Side-chain changes in an antibody Fv against a RelE/ParE family toxin

The target is a type II toxin-antitoxin system RelE/ParE family toxin from Aquiflexum.

Target sequence: MKFHVFWTKEAEVSLGEIILYLEKEWSEKEIVNFLDRIEKVIALIKMSPELFPLSPTKGVRKAVIKKHSSLYYKIDKNQIIILSIRSNSKGPKNFPY

Starting Fv, with heavy (H:) and light (L:) chains each numbered sequentially: VH: EVQLVQSGAEVKKPGASVKVSCKASGYFFIALAIHWVRQAPGQGLEWMGRILPALIVINYAQKFQGRVTMTRDTSISTAYMELSRLRSDDTAVYYCARGKIYYWGQGTLVTVSS VL: QSVLTQPPSVSEAPRQRVTISCSGSSSNHGKLKVHWYQQLPGKAPKLLIYYNDKLNAGVSDRFSGSKSGTSASLAISGLQSEDEADYYCAAWDKKQKAPVFGGGTKLTVL

All structures here, and all judgments of whether a change strengthens, weakens or preserves binding, are computed rather than measured.

Round 1 combines H:L32V, H:A33K and L:K97M. H:L32 rests on target residue L35, while H:A33 grazes E23 and L:K97 grazes L20 (residues without a prefix are the target's). Predicted affinity is far lower, and the starting Fv remains the working design. No reliable pose emerges, so the cause is uncertain, though the shorter valine may fall short of L35.

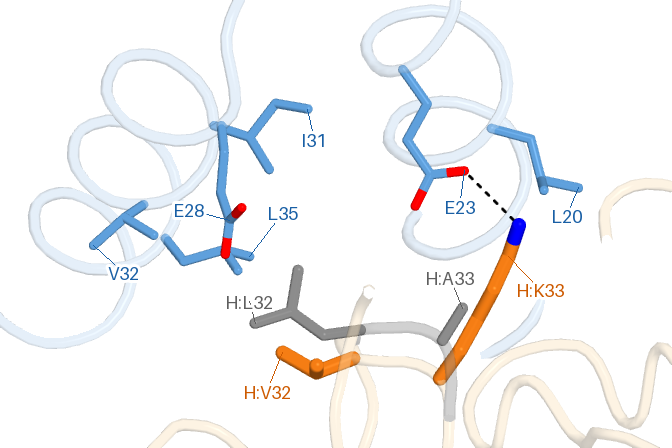
H:L32V and H:A33K near L20, E23 and L35, with old side chains gray, new ones orange and target residues blue. Here and below, any dashes link polar atoms that lie close in one sampled model; the description keeps to bonds found in a majority of the models.

In round 2, H:I30S replaces an isoleucine lying against E12, and H:Y103N a tyrosine at the fringe of E28. The pair is predicted to be very harmful. The complex cannot be modelled with confidence, perhaps because both changes give up nonpolar surface.

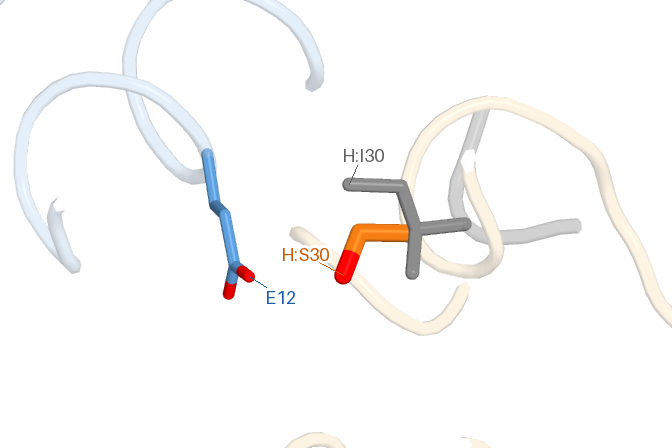
H:I30S beside E12.

Round 3 makes H:R50L and H:L55R in CDR-H2. H:R50 forms a salt bridge with E23, and H:L55 lies along the same helix, over V13, G16, E17 and L20. The variant is expected to be a much weaker binder. Its placement is unresolved, but leucine cannot pair with E23, and arginine probably suits the largely nonpolar patch poorly.

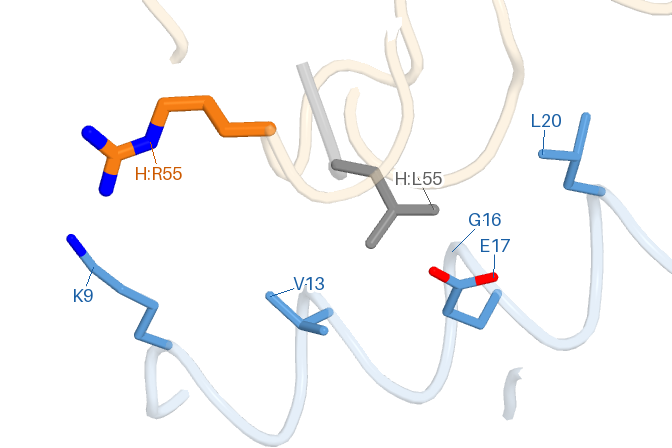
H:L55R with V13, G16, E17 and L20.

Round 4 pairs H:Y102S with L:K33E. The tyrosine covers E28 and K29 at the start of the next target helix, and the lysine only brushes E25. A large predicted loss follows, with no dependable structure. Serine offers little packing surface, and the new glutamate may be repelled by E25.

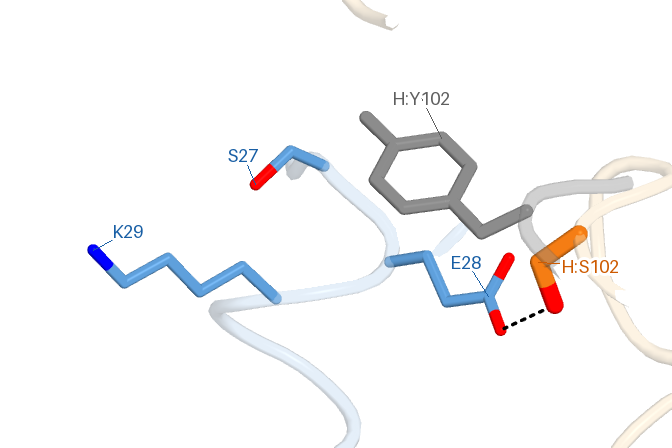
H:Y102S with S27, E28 and K29.

H:A31F, H:G99R and L:N56W make up round 5. H:A31 touches L35, H:G99 is marginally in contact with E28, and L:N56 hydrogen-bonds to K29. Together they are expected to reduce affinity sharply. With three residues enlarged and no credible pose, crowding is possible but cannot be pinned on any one of them.

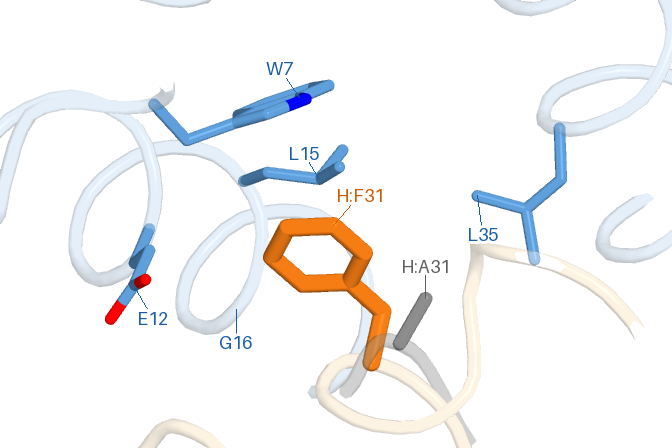
H:A31F near W7, L15 and L35.

Round 6 introduces H:R98W, H:Y102N and L:Y50F. H:R98 makes a salt bridge with E28, H:Y102 sits against E28 and K29, and the framework residue L:Y50 leans on K29. Predicted affinity falls a long way. The model settles on no clear arrangement, possibly because so much of the support around E28 and K29 is altered at once.

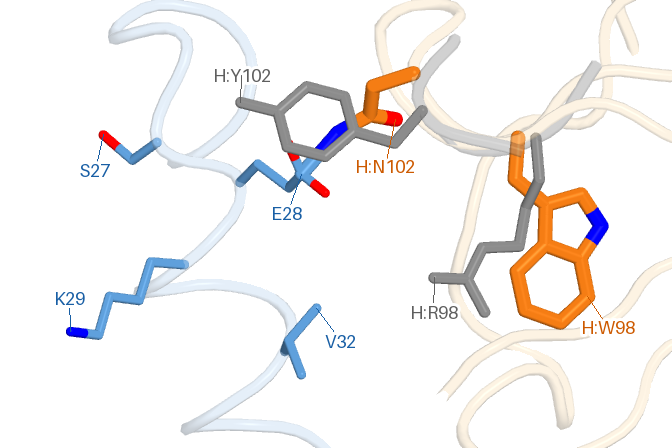
H:Y102N and H:R98W near E28, K29 and V32.

Round 7 tests H:L32G, H:R50W and H:L55D, at residues that respectively meet L35, pair with E23 and cover the helix from V13 to L20. This set is predicted to be highly harmful and yields no trustworthy complex. Glycine leaves no side chain for L35, tryptophan has no charge for E23, and aspartate would bring negative charge near E17, so any of them could contribute.

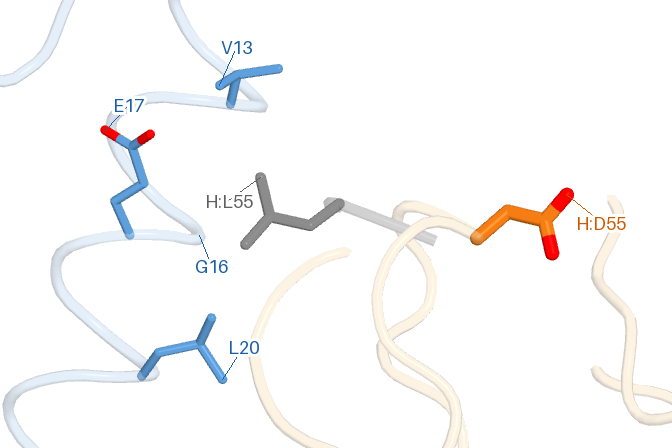
H:L55D with V13, G16, E17 and L20.

In round 8, H:V57F enlarges a residue just within reach of L20, and H:Y102R replaces the ring over E28 and K29. The expected result is a far weaker binder, with an undetermined pose. Arginine might complement E28, but it would also sit near the like charge of K29.

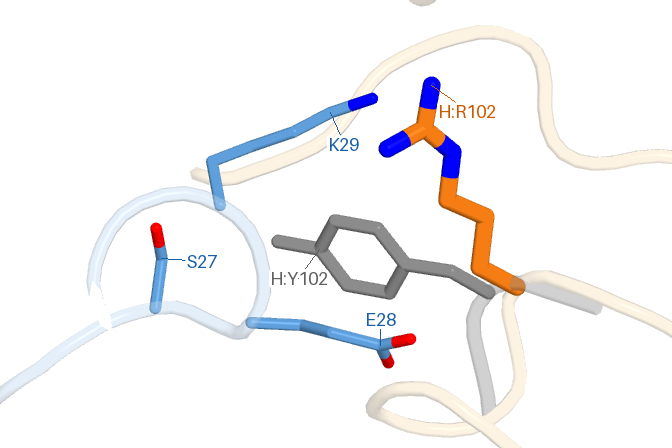
H:Y102R with S27, E28 and K29.

Round 9 brings together H:R98E, H:Y103R and L:Y51F. H:R98 pairs with E28, which H:Y103 skims, and L:Y51 rests on the loop residue S27 and hydrogen-bonds to its backbone. The predicted loss is severe. No firm model is available, though a glutamate facing E28 and the missing tyrosine hydroxyl are both plausible causes.

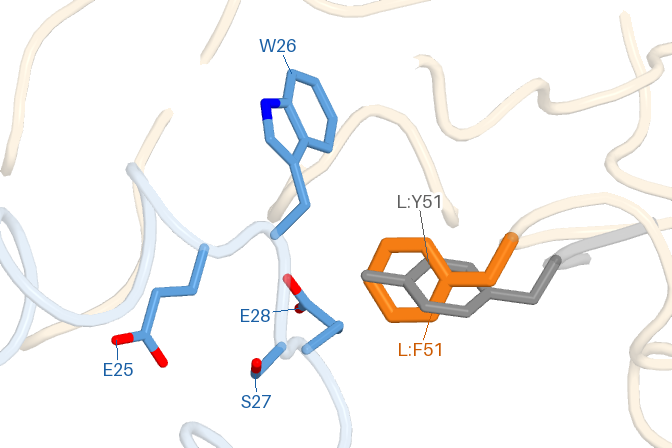
L:Y51F beside the stretch from E25 to E28.

Round 10 applies H:G99V and H:Y102G to CDR-H3, where the glycine lies at the edge of E28 and the tyrosine spans E28 and K29. These changes are expected to reduce affinity greatly, and the binding geometry is left uncertain. Every replacement of H:Y102 so far has fared badly, which suggests that the starting pose uses its ring, although it has never been changed alone.

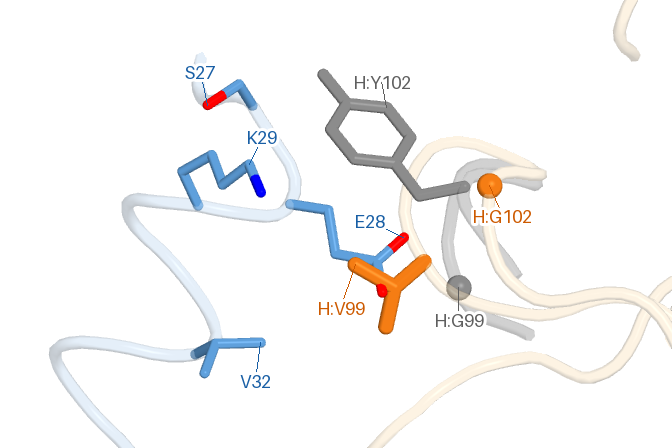
H:Y102G and H:G99V near E28, K29 and V32.

Round 11 consists of H:F28D and L:Y50S. The phenylalanine nestles against W7 and L15, and the tyrosine against K29. Predicted affinity is much lower. No convincing pose is found, but aspartate is a likely mismatch for the hydrophobic surface where the W7 strand meets the L15 helix.

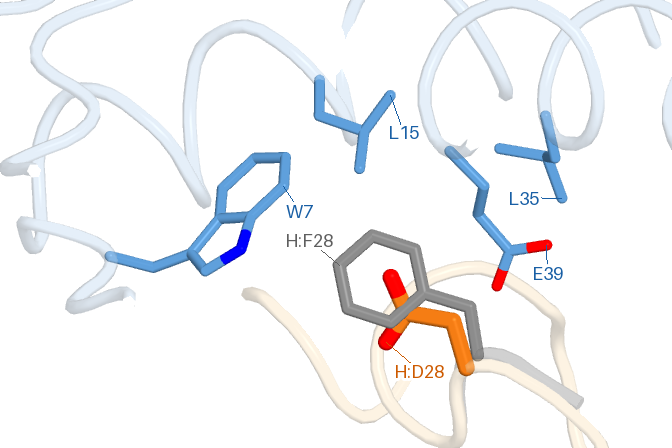
H:F28D near W7, L15 and L35.

For round 12 the changes are H:K100W and L:K94Y. H:K100 lies against E23 and S27, hydrogen-bonds to the backbone of E23 and W26, and bonds to E28 through its own backbone; L:K94 forms a salt bridge with E25. The outcome is a large predicted loss, without a reliable complex. Exchanging both lysines for bulky neutral rings may leave this acidic region short of positive partners.

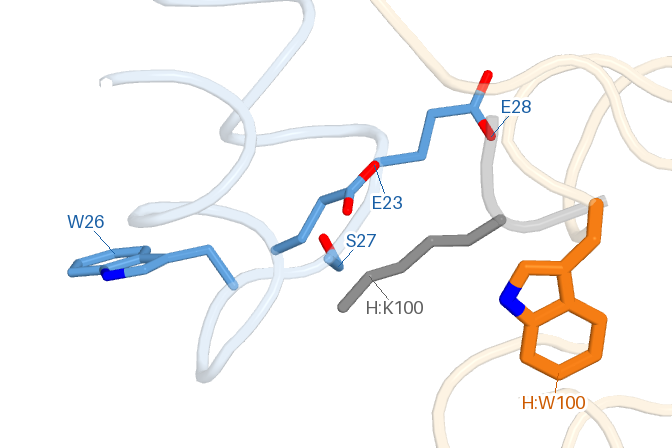
H:K100W with E23, W26, S27 and E28.

Round 13 couples H:I30R, at the contact with E12, to H:R98Y, at the salt bridge with E28. The variant is expected to bind far more weakly and cannot be placed with any certainty. A possible new charge pair with E12 apparently does not offset the removal of a nonpolar side chain and an existing bridge.

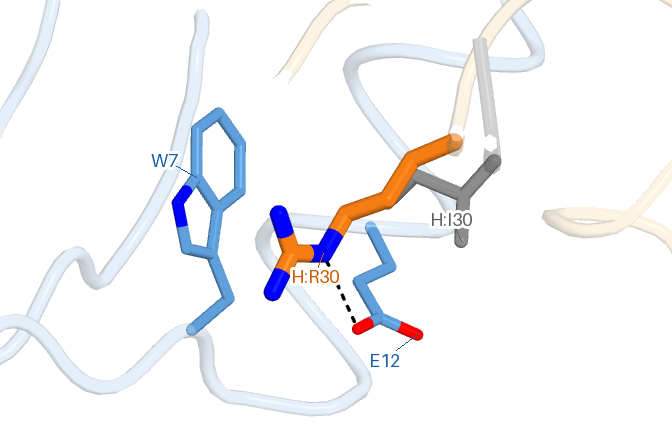
H:I30R with W7 and E12.

Round 14 makes H:R98K, L:Y51H and L:K94E, altering the partners of E28, S27 and E25 respectively. The combination is predicted to be strongly harmful, and its pose is unresolved. Lysine keeps the charge at H:98, so repulsion between L:E94 and E25 is a natural suspect, although the contributions cannot be separated.

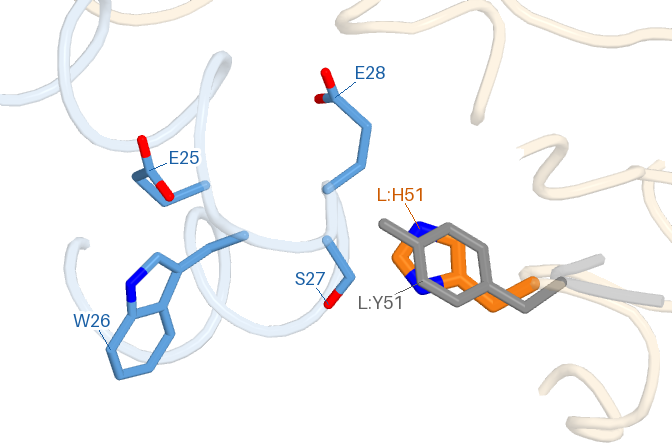
L:Y51H beside the stretch from E25 to E28.

In round 15, H:A31M lengthens the alanine on L35, and L:Y50W enlarges the ring on K29. Predicted affinity is lower, and the working design is still the starting Fv. H:M31 reaches L15 as well as L35, while L:W50 contacts S27 in place of K29. Elsewhere H:L55 loses G16 and E17, and H:Y102 loses K29, so the added packing seems to cost more than it brings.

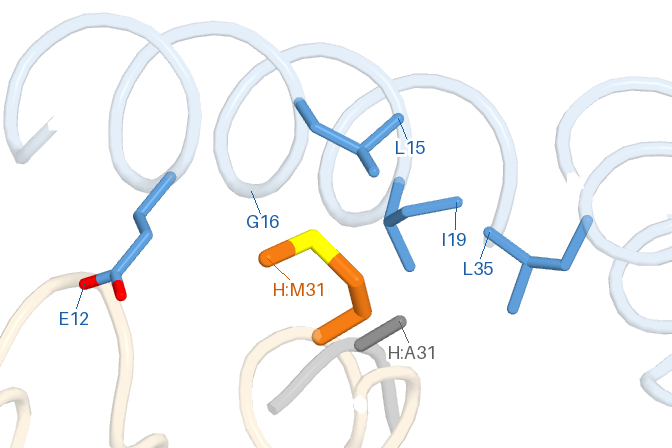
H:A31M near L15, I19 and L35.

Round 16 changes the CDR-H1 neighbours that both touch L35, with H:A31I and H:L32Y. The predicted gain is large, and this variant becomes the working design. The Fv shifts on the target. H:I31 now fits among W7, L35, I38 and E39, while H:Y32 keeps L35 and adds a hydrogen bond to D36. H:F28 leaves W7 and L15 for V5 and I42, its backbone bonding to E39, and H:L55 slips off L20.

The branched isoleucine probably fills the hydrophobic site between strand and helix, while tyrosine serves both a nonpolar and an acidic neighbour. Size alone is an unlikely explanation, given the variants with phenylalanine or methionine at H:31, and the credit belongs to the pair.

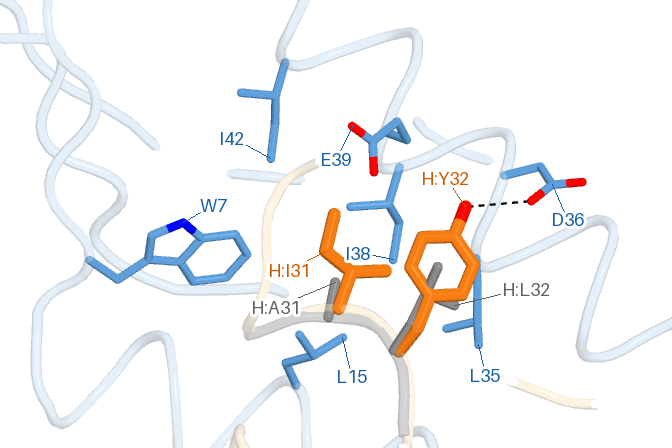
H:A31I and H:L32Y with W7, L35, D36, I38 and E39.

Round 17 adds H:I30V, H:G99R and H:K100P. In the shifted pose, H:I30 contacts W7 and E12, H:G99 has no steady partner, and H:K100 forms a salt bridge with E23 while lying against E28 and V32. The set is expected to enhance affinity, and all three changes enter the working design.

H:V30 keeps W7 and E12, H:P100 retains V32, and H:R99 bridges both E23 and E28, although L:H35 loses a hydrogen bond to E28. Moving the positive charge along the loop plausibly lets it serve both glutamates. H:G99R was also part of the predicted loss in round 5, so its value may depend on the pose or the accompanying changes.

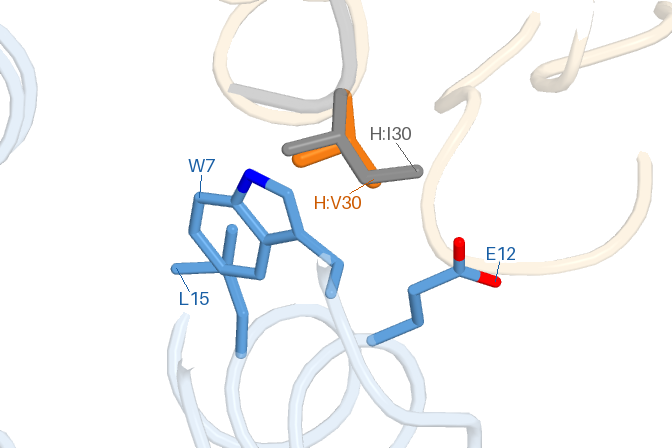
H:I30V with W7, E12 and L15.

Round 18 tries H:I31N, H:Y32L and H:P100S. H:I31 sits among W7, L35, I38 and E39; H:Y32 rests on L35 and E39 and bonds to D36; H:P100 touches V32. Predicted affinity is far lower than for the working design, which is kept. No dependable pose results, but polar side chains probably suit the sites at H:31 and H:100 poorly, and leucine cannot hydrogen-bond to D36.

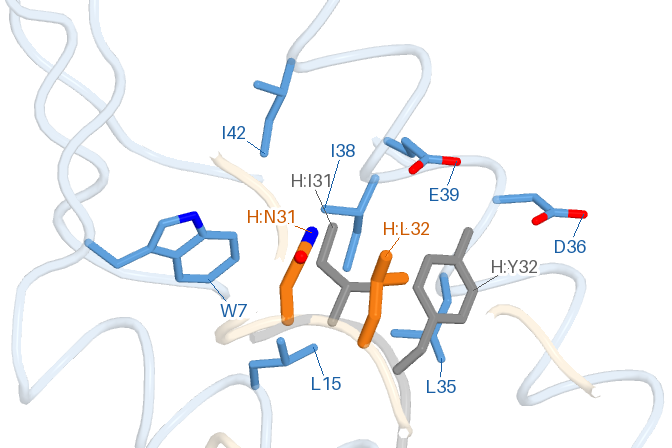
H:I31N and H:Y32L with W7, L35, D36, I38 and E39.

The best design overall is that of round 17, carrying H:I30V, H:A31I, H:L32Y, H:G99R and H:K100P. Its interface is modelled with confidence, and it is expected to be a much stronger binder than the starting Fv.

Final sequence: VH: EVQLVQSGAEVKKPGASVKVSCKASGYFFVIYAIHWVRQAPGQGLEWMGRILPALIVINYAQKFQGRVTMTRDTSISTAYMELSRLRSDDTAVYYCARRPIYYWGQGTLVTVSS VL: QSVLTQPPSVSEAPRQRVTISCSGSSSNHGKLKVHWYQQLPGKAPKLLIYYNDKLNAGVSDRFSGSKSGTSASLAISGLQSEDEADYYCAAWDKKQKAPVFGGGTKLTVL

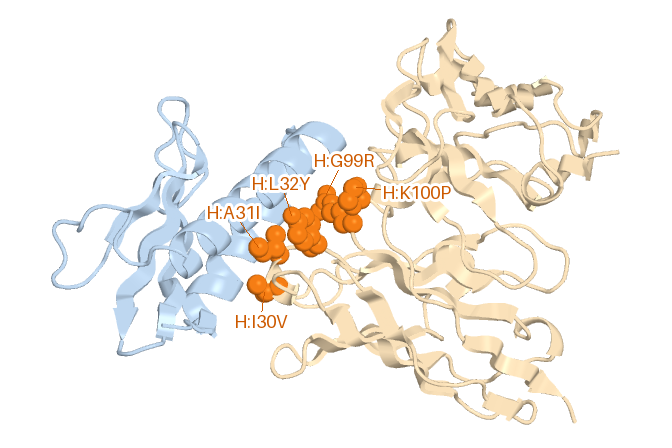
The whole final complex, with the target pale blue, the binder pale orange and side chains that differ from the start as orange spheres.

The predictions favor a binder that covers this target's hydrophobic surface with CDR-H1. That means an aromatic ring at H:28 against V5 and I42, a branched nonpolar residue at H:30 by W7 and E12, isoleucine at H:31 among W7, L35 and I38, and tyrosine at H:32 to span L35 and D36. Nonpolar contacts continue with H:L52 on I19, H:L55 on G16 and L20, and H:P100 on V32. For the acidic region, the predictions favor positive side chains, with H:R50 at E23, H:R99 between E23 and E28, and L:K94 bonding to the backbone of E25 and W26. L:Y51, L:W92 and L:K97 add packing on K29, E28 and E23 respectively.

The predictions disfavor polar or charged residues at the hydrophobic contacts, acidic residues facing the target's glutamates, and removing a positive charge without supplying another nearby. Variants replacing H:R98 or H:Y102 all fare poorly in the starting pose, though neither is a main contact in the final one. Because every round combines changes, these preferences are inferences about groups of residues rather than isolated effects.